# Sequence changes in a minibinder against the protease Prp

The target is the ribosomal-processing cysteine protease Prp from Bacillota.

Target sequence: MIRTVFWQDAKDPSRLVGFDVKGHADFGEAGHDLLCAAVSGIVTAALNTFQEATDFGDRVQIRCNEGDVSLRVEQSLETVQQTVCQTLLLGLQINMEQLEKKYPDHIGVEYRRSL

Starting binder: SREEIQATGFKVVLKQAKRTGDLELAKRIMRAFAEAESMDDAVERYAEVMGMSKEEAERNIKELLGI

Computed backbone of the complex, before any changes:
Amino acid sequence: MIRTVFWQDAKDPSRLVGFDVKGHADFGEAGHDLLCAAVSGIVTAALNTFQEATDFGDRVQIRCNEGDVSLRVEQSLETVQQTVCQTLLLGLQINMEQLEKKYPDHIGVEYRRSL
Amino acid sequence: SREEIQATGFKVVLKQAKRTGDLELAKRIMRAFAEAESMDDAVERYAEVMGMSKEEAERNIKELLGI
Repeated sequence: MIRTVFWQDAKDPSRLVGFDVKGHADFGEAGHDLLCAAVSGIVTAALNTFQEATDFGDRVQIRCNEGDVSLRVEQSLETVQQTVCQTLLLGLQINMEQLEKKYPDHIGVEYRRSL
Repeated sequence: SREEIQATGFKVVLKQAKRTGDLELAKRIMRAFAEAESMDDAVERYAEVMGMSKEEAERNIKELLGI
């Protein structure tokens, strides 16, 4: 199962502060490759667009390992930067939820409060 | 293709959010692209969200993306 966690702000759960995408789902190679490609496509589109929205500096941390991606947003962003980050995180959420709806046995979307 | 629709959606949503600061509008736009079955369908759904004709939506998207 491919799992995506969206991290919610500790005080305001409507505000997203990060995400993790993890896992190599235990299913047939053809089904696994297709779903991994779909997830990778969504994440790549978001990260490419995120990199176009420059000037976050050290306030956004991205880690990419083979098959796993994580992003964290520090809390002191200016209003425009915060709007951009929320837009991209919400875009990820919406697209991952669509995949979960189509493949509920292979894709999971979870929400957790940041500490 | 789905990849093109998704990539276009993220770009359009980013440009709109930077112009307006309206996160609720941005969510509606992103859903339009995420639920679309084709690029034509995406443009039509975007037009409905924005309250414009399909032709106006095509021009608006091209302007936003610089194409």

Every structure and outcome here is a computed prediction, with no affinity measurement behind it.

## Design 1: G to I at position 21

Changing G to I at position 21 of the starting binder, our initial reference, is strongly disfavored by the calculation. G21 sits in the loop between helices 1 and 2 and only grazes target T83. With I21, the complex has no reliable predicted pose. Glycine allows backbone angles that a branched residue cannot easily adopt, so the loop may need that freedom. The reference stays.

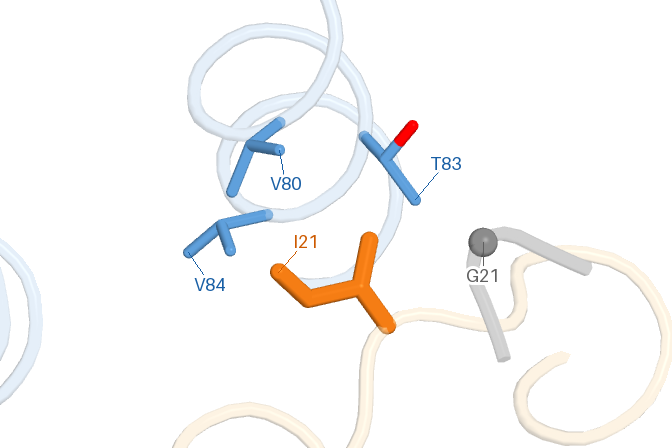
G to I at position 21 near target V80, T83 and V84, with the old residue in gray, the new one in orange and target residues in blue. Only one of the repeated predictions is pictured each time, with dashes for its possible hydrogen bonds; the discussion ignores those that don't recur across predictions.

## Design 2: R to M at position 2, E to Q at position 3

Together, R to M at position 2 and E to Q at position 3 are expected to enhance affinity. At the start of helix 1, R2 places a positive charge near target K102, while the neutral M2 makes no lasting contact. Q3 rests against target G41, where E3 had no steady partner, and binder Q6 now reaches target I42. Less repulsion and added packing could both contribute. This becomes the reference.

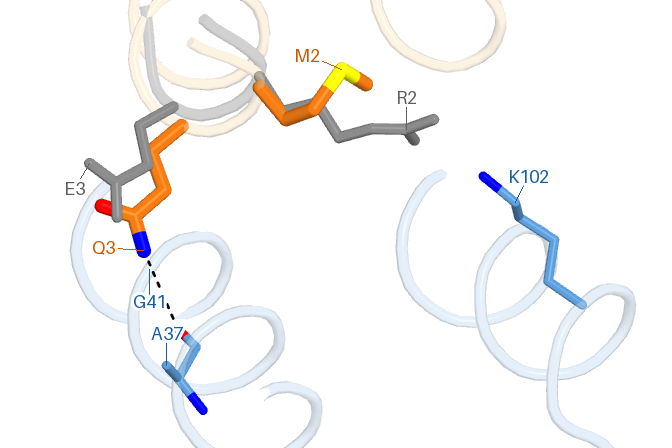
R to M at position 2 and E to Q at position 3, with target A37, G41 and K102.

## Design 3: A to R at position 17

A large drop in affinity is expected from A to R at position 17. The small A17, on helix 1, lies against target T87, and the arginine version cannot be placed with confidence. There is probably too little room for a long, charged side chain, so the reference keeps A17.

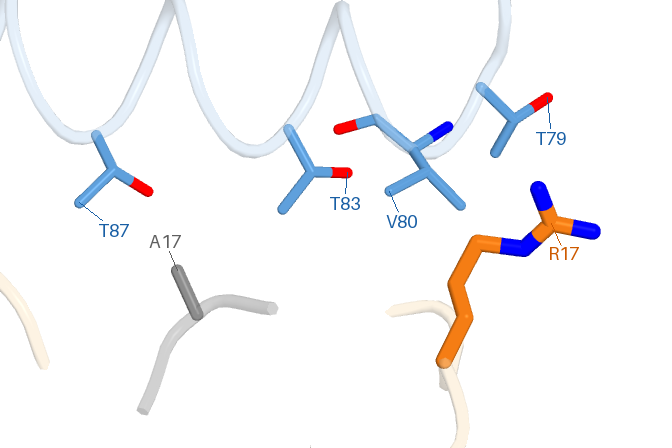
A to R at position 17, overlaid on the earlier design's pose, with target T79, V80, T83 and T87.

## Design 4: F to N at position 10

The calculation favors F to N at position 10. F10, on helix 1, packs against target A45, A46, T49, G91 and L92. N10 keeps the T49 contact, touches L88 and forms a hydrogen bond to the backbone of A45.

The pose also shifts. Binder M2 now meets target I42, N95 and L99, while Q6 leaves target I42, A17 leaves T87 and K18 leaves V84. Giving up a well-contacted aromatic ring looks costly, but the directional bond and the new seating may more than compensate. N10 is carried forward.

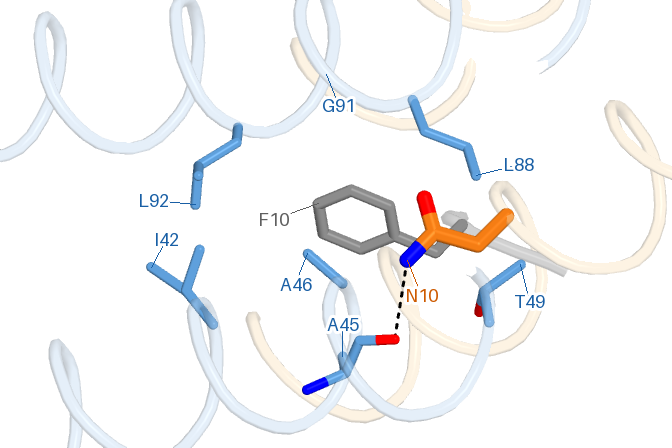
F to N at position 10 among target I42, A45, A46, T49, L88, G91 and L92.

## Design 5: N to S at position 10

N to S at position 10 is heavily disfavored by the calculation. The reference's N10 bonds to the target A45 backbone and packs against T49 and L88, whereas S10 yields no dependable pose. Serine is polar too, but may be too short either to reach that backbone or to fill space as asparagine and phenylalanine do. N10 stays.

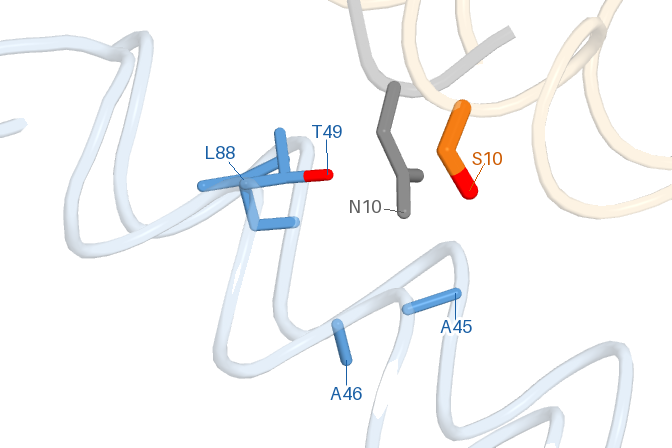
N to S at position 10, with target A45, A46, T49 and L88.

## Design 6: G to A at position 9, V to A at position 13, L to V at position 14

Three changes in helix 1, G to A at position 9, V to A at position 13 and L to V at position 14, are jointly expected to enhance affinity. Position 9 has no steady target contact either way, though alanine generally stabilizes a helix better than glycine. A13 only brushes target T87, which V13 packed against. L14 lay against target T49, E52, A53 and V84, while V14 sits on V84, T87 and L88.

Elsewhere, binder K18 gains target V80 and V84, M2 trades N95 and L99 for A38, and L23 loses T83. Smaller side chains may let the helix settle better, but no change can take sole credit yet. All three enter the reference.

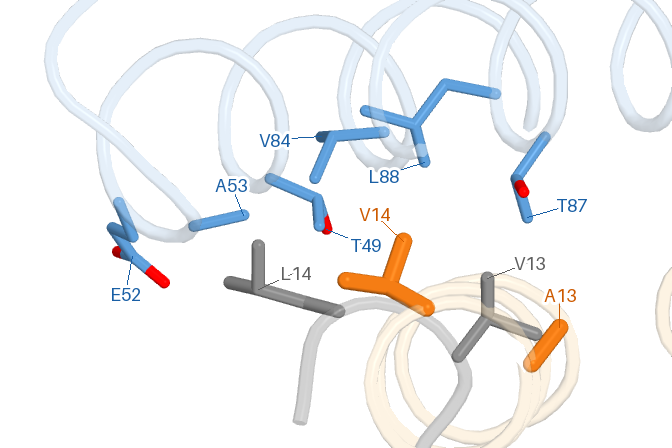
L to V at position 14 and V to A at position 13, with target T49, E52, A53, V84, T87 and L88.

## Design 7: E to K at position 48

E to K at position 48 is expected to leave affinity about the same. This helix 3 position makes no steady target contact with either charge, which fits the indifference. The reference keeps E48.

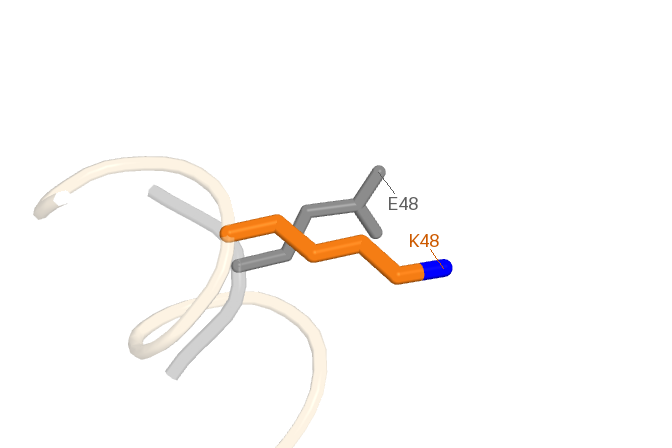
E to K at position 48, with no target residue near enough to draw.

## Design 8: K to L at position 18

K to L at position 18 is favored by the calculation. Near the end of helix 1, K18 hydrogen-bonds to the target A53 backbone and lies on V80 and V84. L18 gives up the bond and packs against V80, T83 and V84. This largely nonpolar patch probably suits leucine better than a charged residue that prefers to stay hydrated. L18 joins the reference.

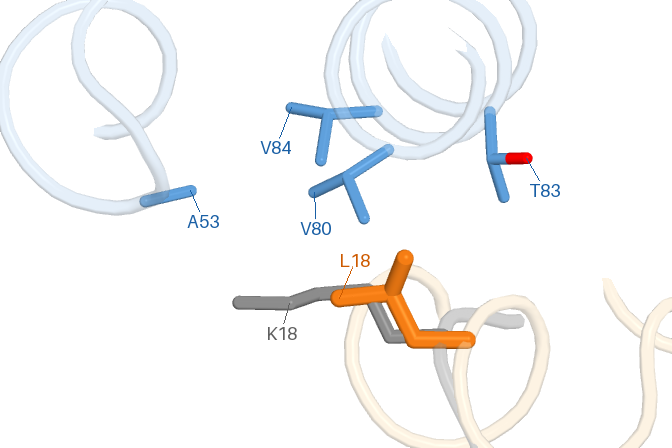
K to L at position 18, with target A53, V80, T83 and V84.

## Design 9: K to N at position 11, L to T at position 23, K to Y at position 27

Combining K to N at position 11, L to T at position 23 and K to Y at position 27 is expected to reduce affinity sharply. On helix 1, K11 skims target T49 and E52, and N11 skims only T49. On helix 2, L23 packs against target Q86, but T23 merely grazes L90. Y27 keeps K27's contact with target I94 and loses L90, and binder R31 also comes away from I94. Looser packing along helix 2 is a plausible cause, though the changes cannot be separated. None is kept.

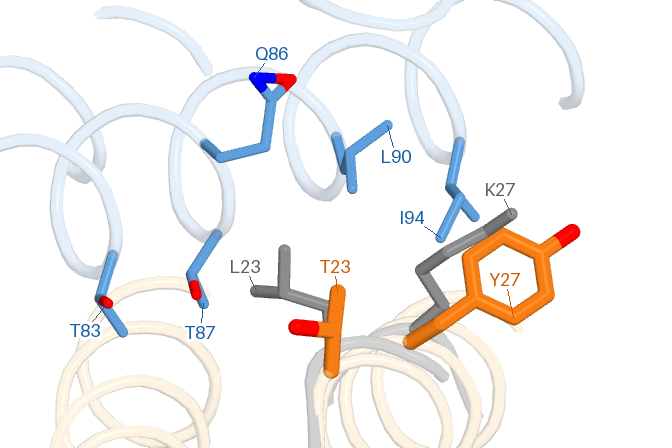
K to Y at position 27 and L to T at position 23, with target T83, Q86, T87, L90 and I94.

## Design 10: A to I at position 7, L to M at position 18, E to S at position 35

The calculation strongly disfavors the set of A to I at position 7, L to M at position 18 and E to S at position 35. On helix 1, I7 packs against target A45, which A7 hardly reached. M18 retains only V84 from leucine's patch of V80, T83 and V84. On helix 2, S35 brushes target Q98 as E35 did.

Binder K11 gains a salt bridge to target E52, and Q3 loses T44. Thinner packing at 18 or extra bulk at 7 may be responsible, and the salt bridge does not rescue the design. The reference stands.

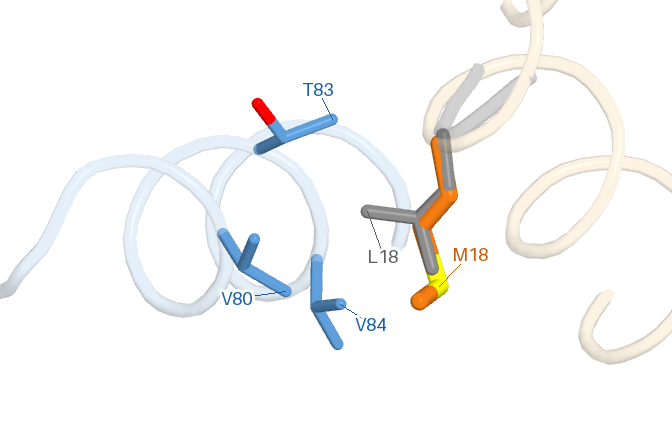
L to M at position 18, with target V80, T83 and V84.

## Design 11: L to I at position 18, M to E at position 30

With L to I at position 18 and M to E at position 30, predicted affinity hardly moves. I18 holds target V80 and V84 but lets go of T83. On helix 2, M30 packs against target T87, L88 and G91, while E30 keeps only G91. The contacts do not explain why these losses cost so little. The reference retains L18 and M30.

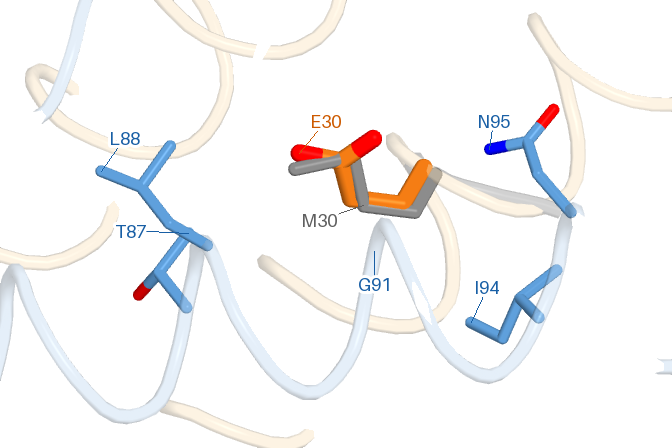
M to E at position 30, with target T87, L88, G91, I94 and N95.

## Design 12: V to L at position 14

Going back from V to L at position 14 is expected to reduce affinity. V14 contacts target V84, T87 and L88. L14 loses L88, and binder L18 loses V84. The longer side chain seems to fit less well and disturb its neighbor one turn along the helix. This isolates a preference for valine in the current background, and V14 stays.

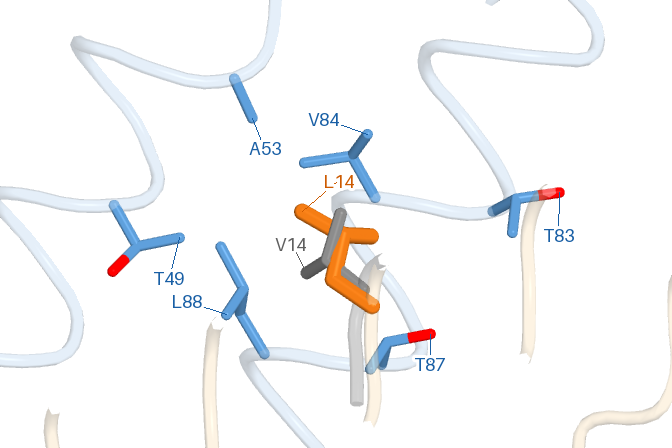
V to L at position 14, with target T49, A53, T83, V84, T87 and L88.

## Design 13: Q to E at position 3

Q to E at position 3 is neither favored nor disfavored by the calculation. Q3 rests on target G41 and T44, and E3 on G41 alone. Because this reversal is tolerated, the gain in design 2 may owe more to replacing R2, although the pose has since shifted. Q3 is retained.

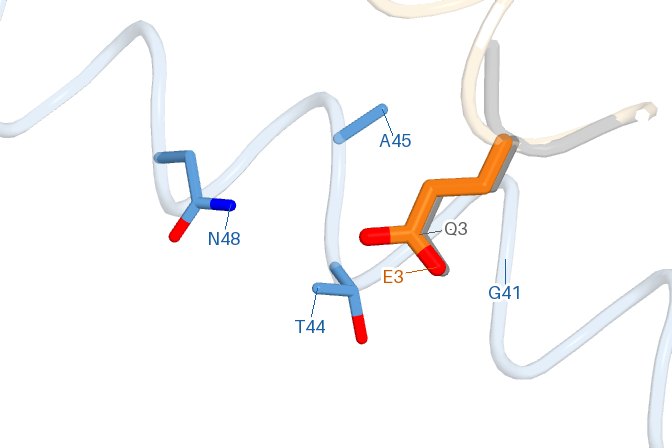
Q to E at position 3, with target G41, T44, A45 and N48.

## Design 14: E to D at position 35

No real change in affinity is expected from E to D at position 35. E35 only grazes target Q98, while the shorter D35 forms a hydrogen bond to it. A bond at the edge of an interface competes with water, which may be why it adds so little. The reference is unchanged.

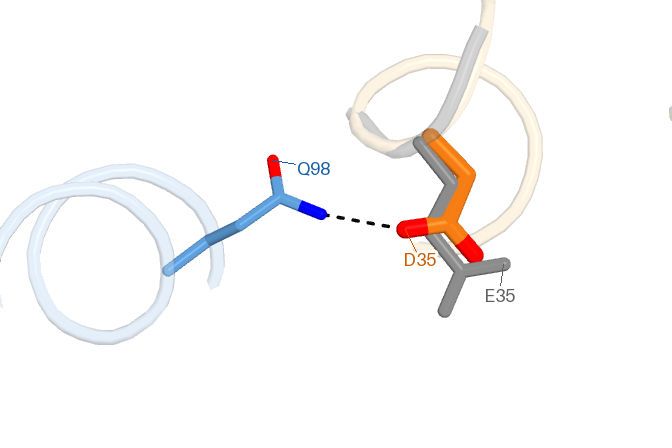
E to D at position 35, with target Q98.

## Design 15: A to V at position 17

The calculation disfavors A to V at position 17. In the current reference, A17 lightly touches target T83 and T87. V17 packs against both, and binder L23 gains target L90, but L18 loses V80 and T83. The added bulk may prop leucine away from its patch. Along with the arginine result, this suggests that position 17 should stay small, so A17 remains.

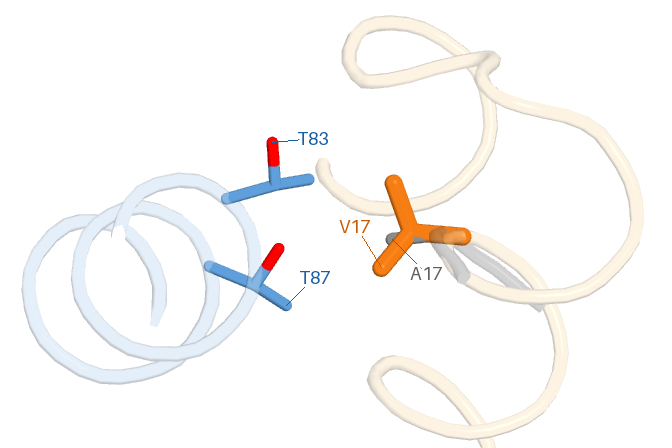
A to V at position 17, with target T83 and T87.

## Design 16: Q to E at position 6, L to F at position 18, A to S at position 34

Affinity is expected to fall steeply with Q to E at position 6, L to F at position 18 and A to S at position 34. In the reference, Q6 on helix 1 packs against and hydrogen-bonds to target N95, and L18 covers V80, T83 and V84. A34 on helix 2 lies at the fringe of target I94, N95 and Q98.

The variant has no trustworthy pose, so its contacts cannot be compared. Losing the amide at 6, crowding a ring into 18 or adding polarity at 34 could each contribute. All three are dropped.

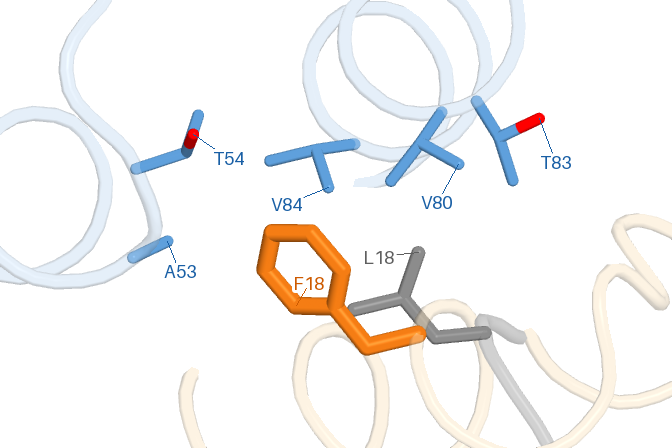
L to F at position 18, with target A53, T54, V80, T83 and V84.

## Design 17: K to L at position 11, V to A at position 14, L to M at position 23

K to L at position 11, V to A at position 14 and L to M at position 23 are together strongly disfavored by the calculation. L11 skims target T49 but lacks K11's light contact with E52. A14 keeps T87 and loses V84 and L88, while M23 adds T87 to leucine's contact with Q86. A gap left at 14 is a likely culprit, though that change is not tested alone. The reference stays.

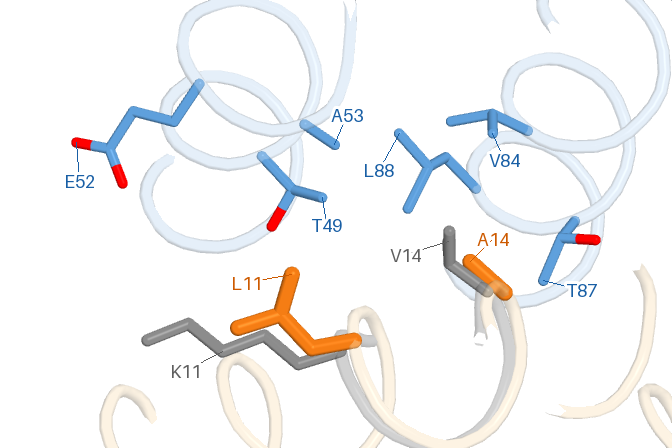
V to A at position 14 and K to L at position 11, with target T49, E52, A53, V84, T87 and L88.

## Design 18: Q to E at position 3, E to A at position 35

Pairing Q to E at position 3 with E to A at position 35 leaves expected affinity essentially unchanged. Here E3 touches target G41 and T44 as Q3 does, and A35 grazes Q98 as E35 does. Both positions again look tolerant, and neither change is adopted.

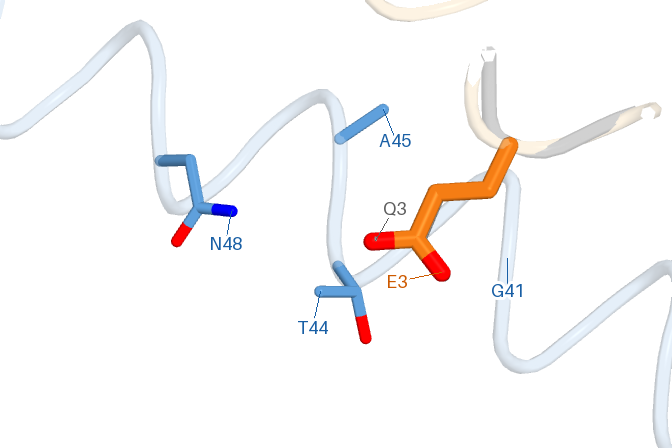
Q to E at position 3, with target G41, T44, A45 and N48.

## The final design

The best overall is design 8, which carries M2, Q3, A9, N10, A13, V14 and L18. The calculation strongly favors it over the starting binder and models its interface with confidence.

Final binder: SMQEIQATANKVAVKQALRTGDLELAKRIMRAFAEAESMDDAVERYAEVMGMSKEEAERNIKELLGI

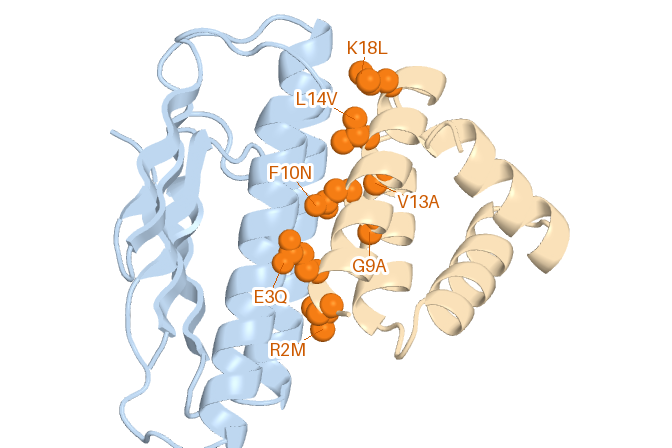
The whole final complex, with the target in pale blue, the binder in pale orange and side chains that differ from the start as orange spheres.

## What this target wants from a binder

The predictions favor a closely fitted helix 1 on Prp's helical surface, with the clearest preferences at binder positions 10, 14 and 18. Position 10 does best with asparagine, which bonds to the target A45 backbone and packs against T49 and L88. Position 14 prefers compact valine against V84, T87 and L88. Position 18 suits a branched aliphatic residue on V80, T83 and V84, with leucine favored over lysine and isoleucine tolerated in one combination.

At the start of that helix, the favored design has a neutral M2 on target I42 and the amide of Q6 bonded to N95. Helix 2 adds L23 on target Q86, K27 on L90 and I94, M30 on T87, L88 and G91, and R31 on I94. These roles are less certain, since none of these positions is changed alone and E30 is tolerated alongside I18. Positions 3, 35 and 48 accept the alternatives tried.

The predictions argue against replacing loop G21 with isoleucine, enlarging A17, shortening N10 to serine or lengthening V14 to leucine. More tentatively, they discourage alanine at 14, methionine or phenylalanine at 18, and a positive charge near target K102. An extra hydrogen bond, salt bridge or packing contact does not reliably help, so check what each change does to the fit of its neighbors.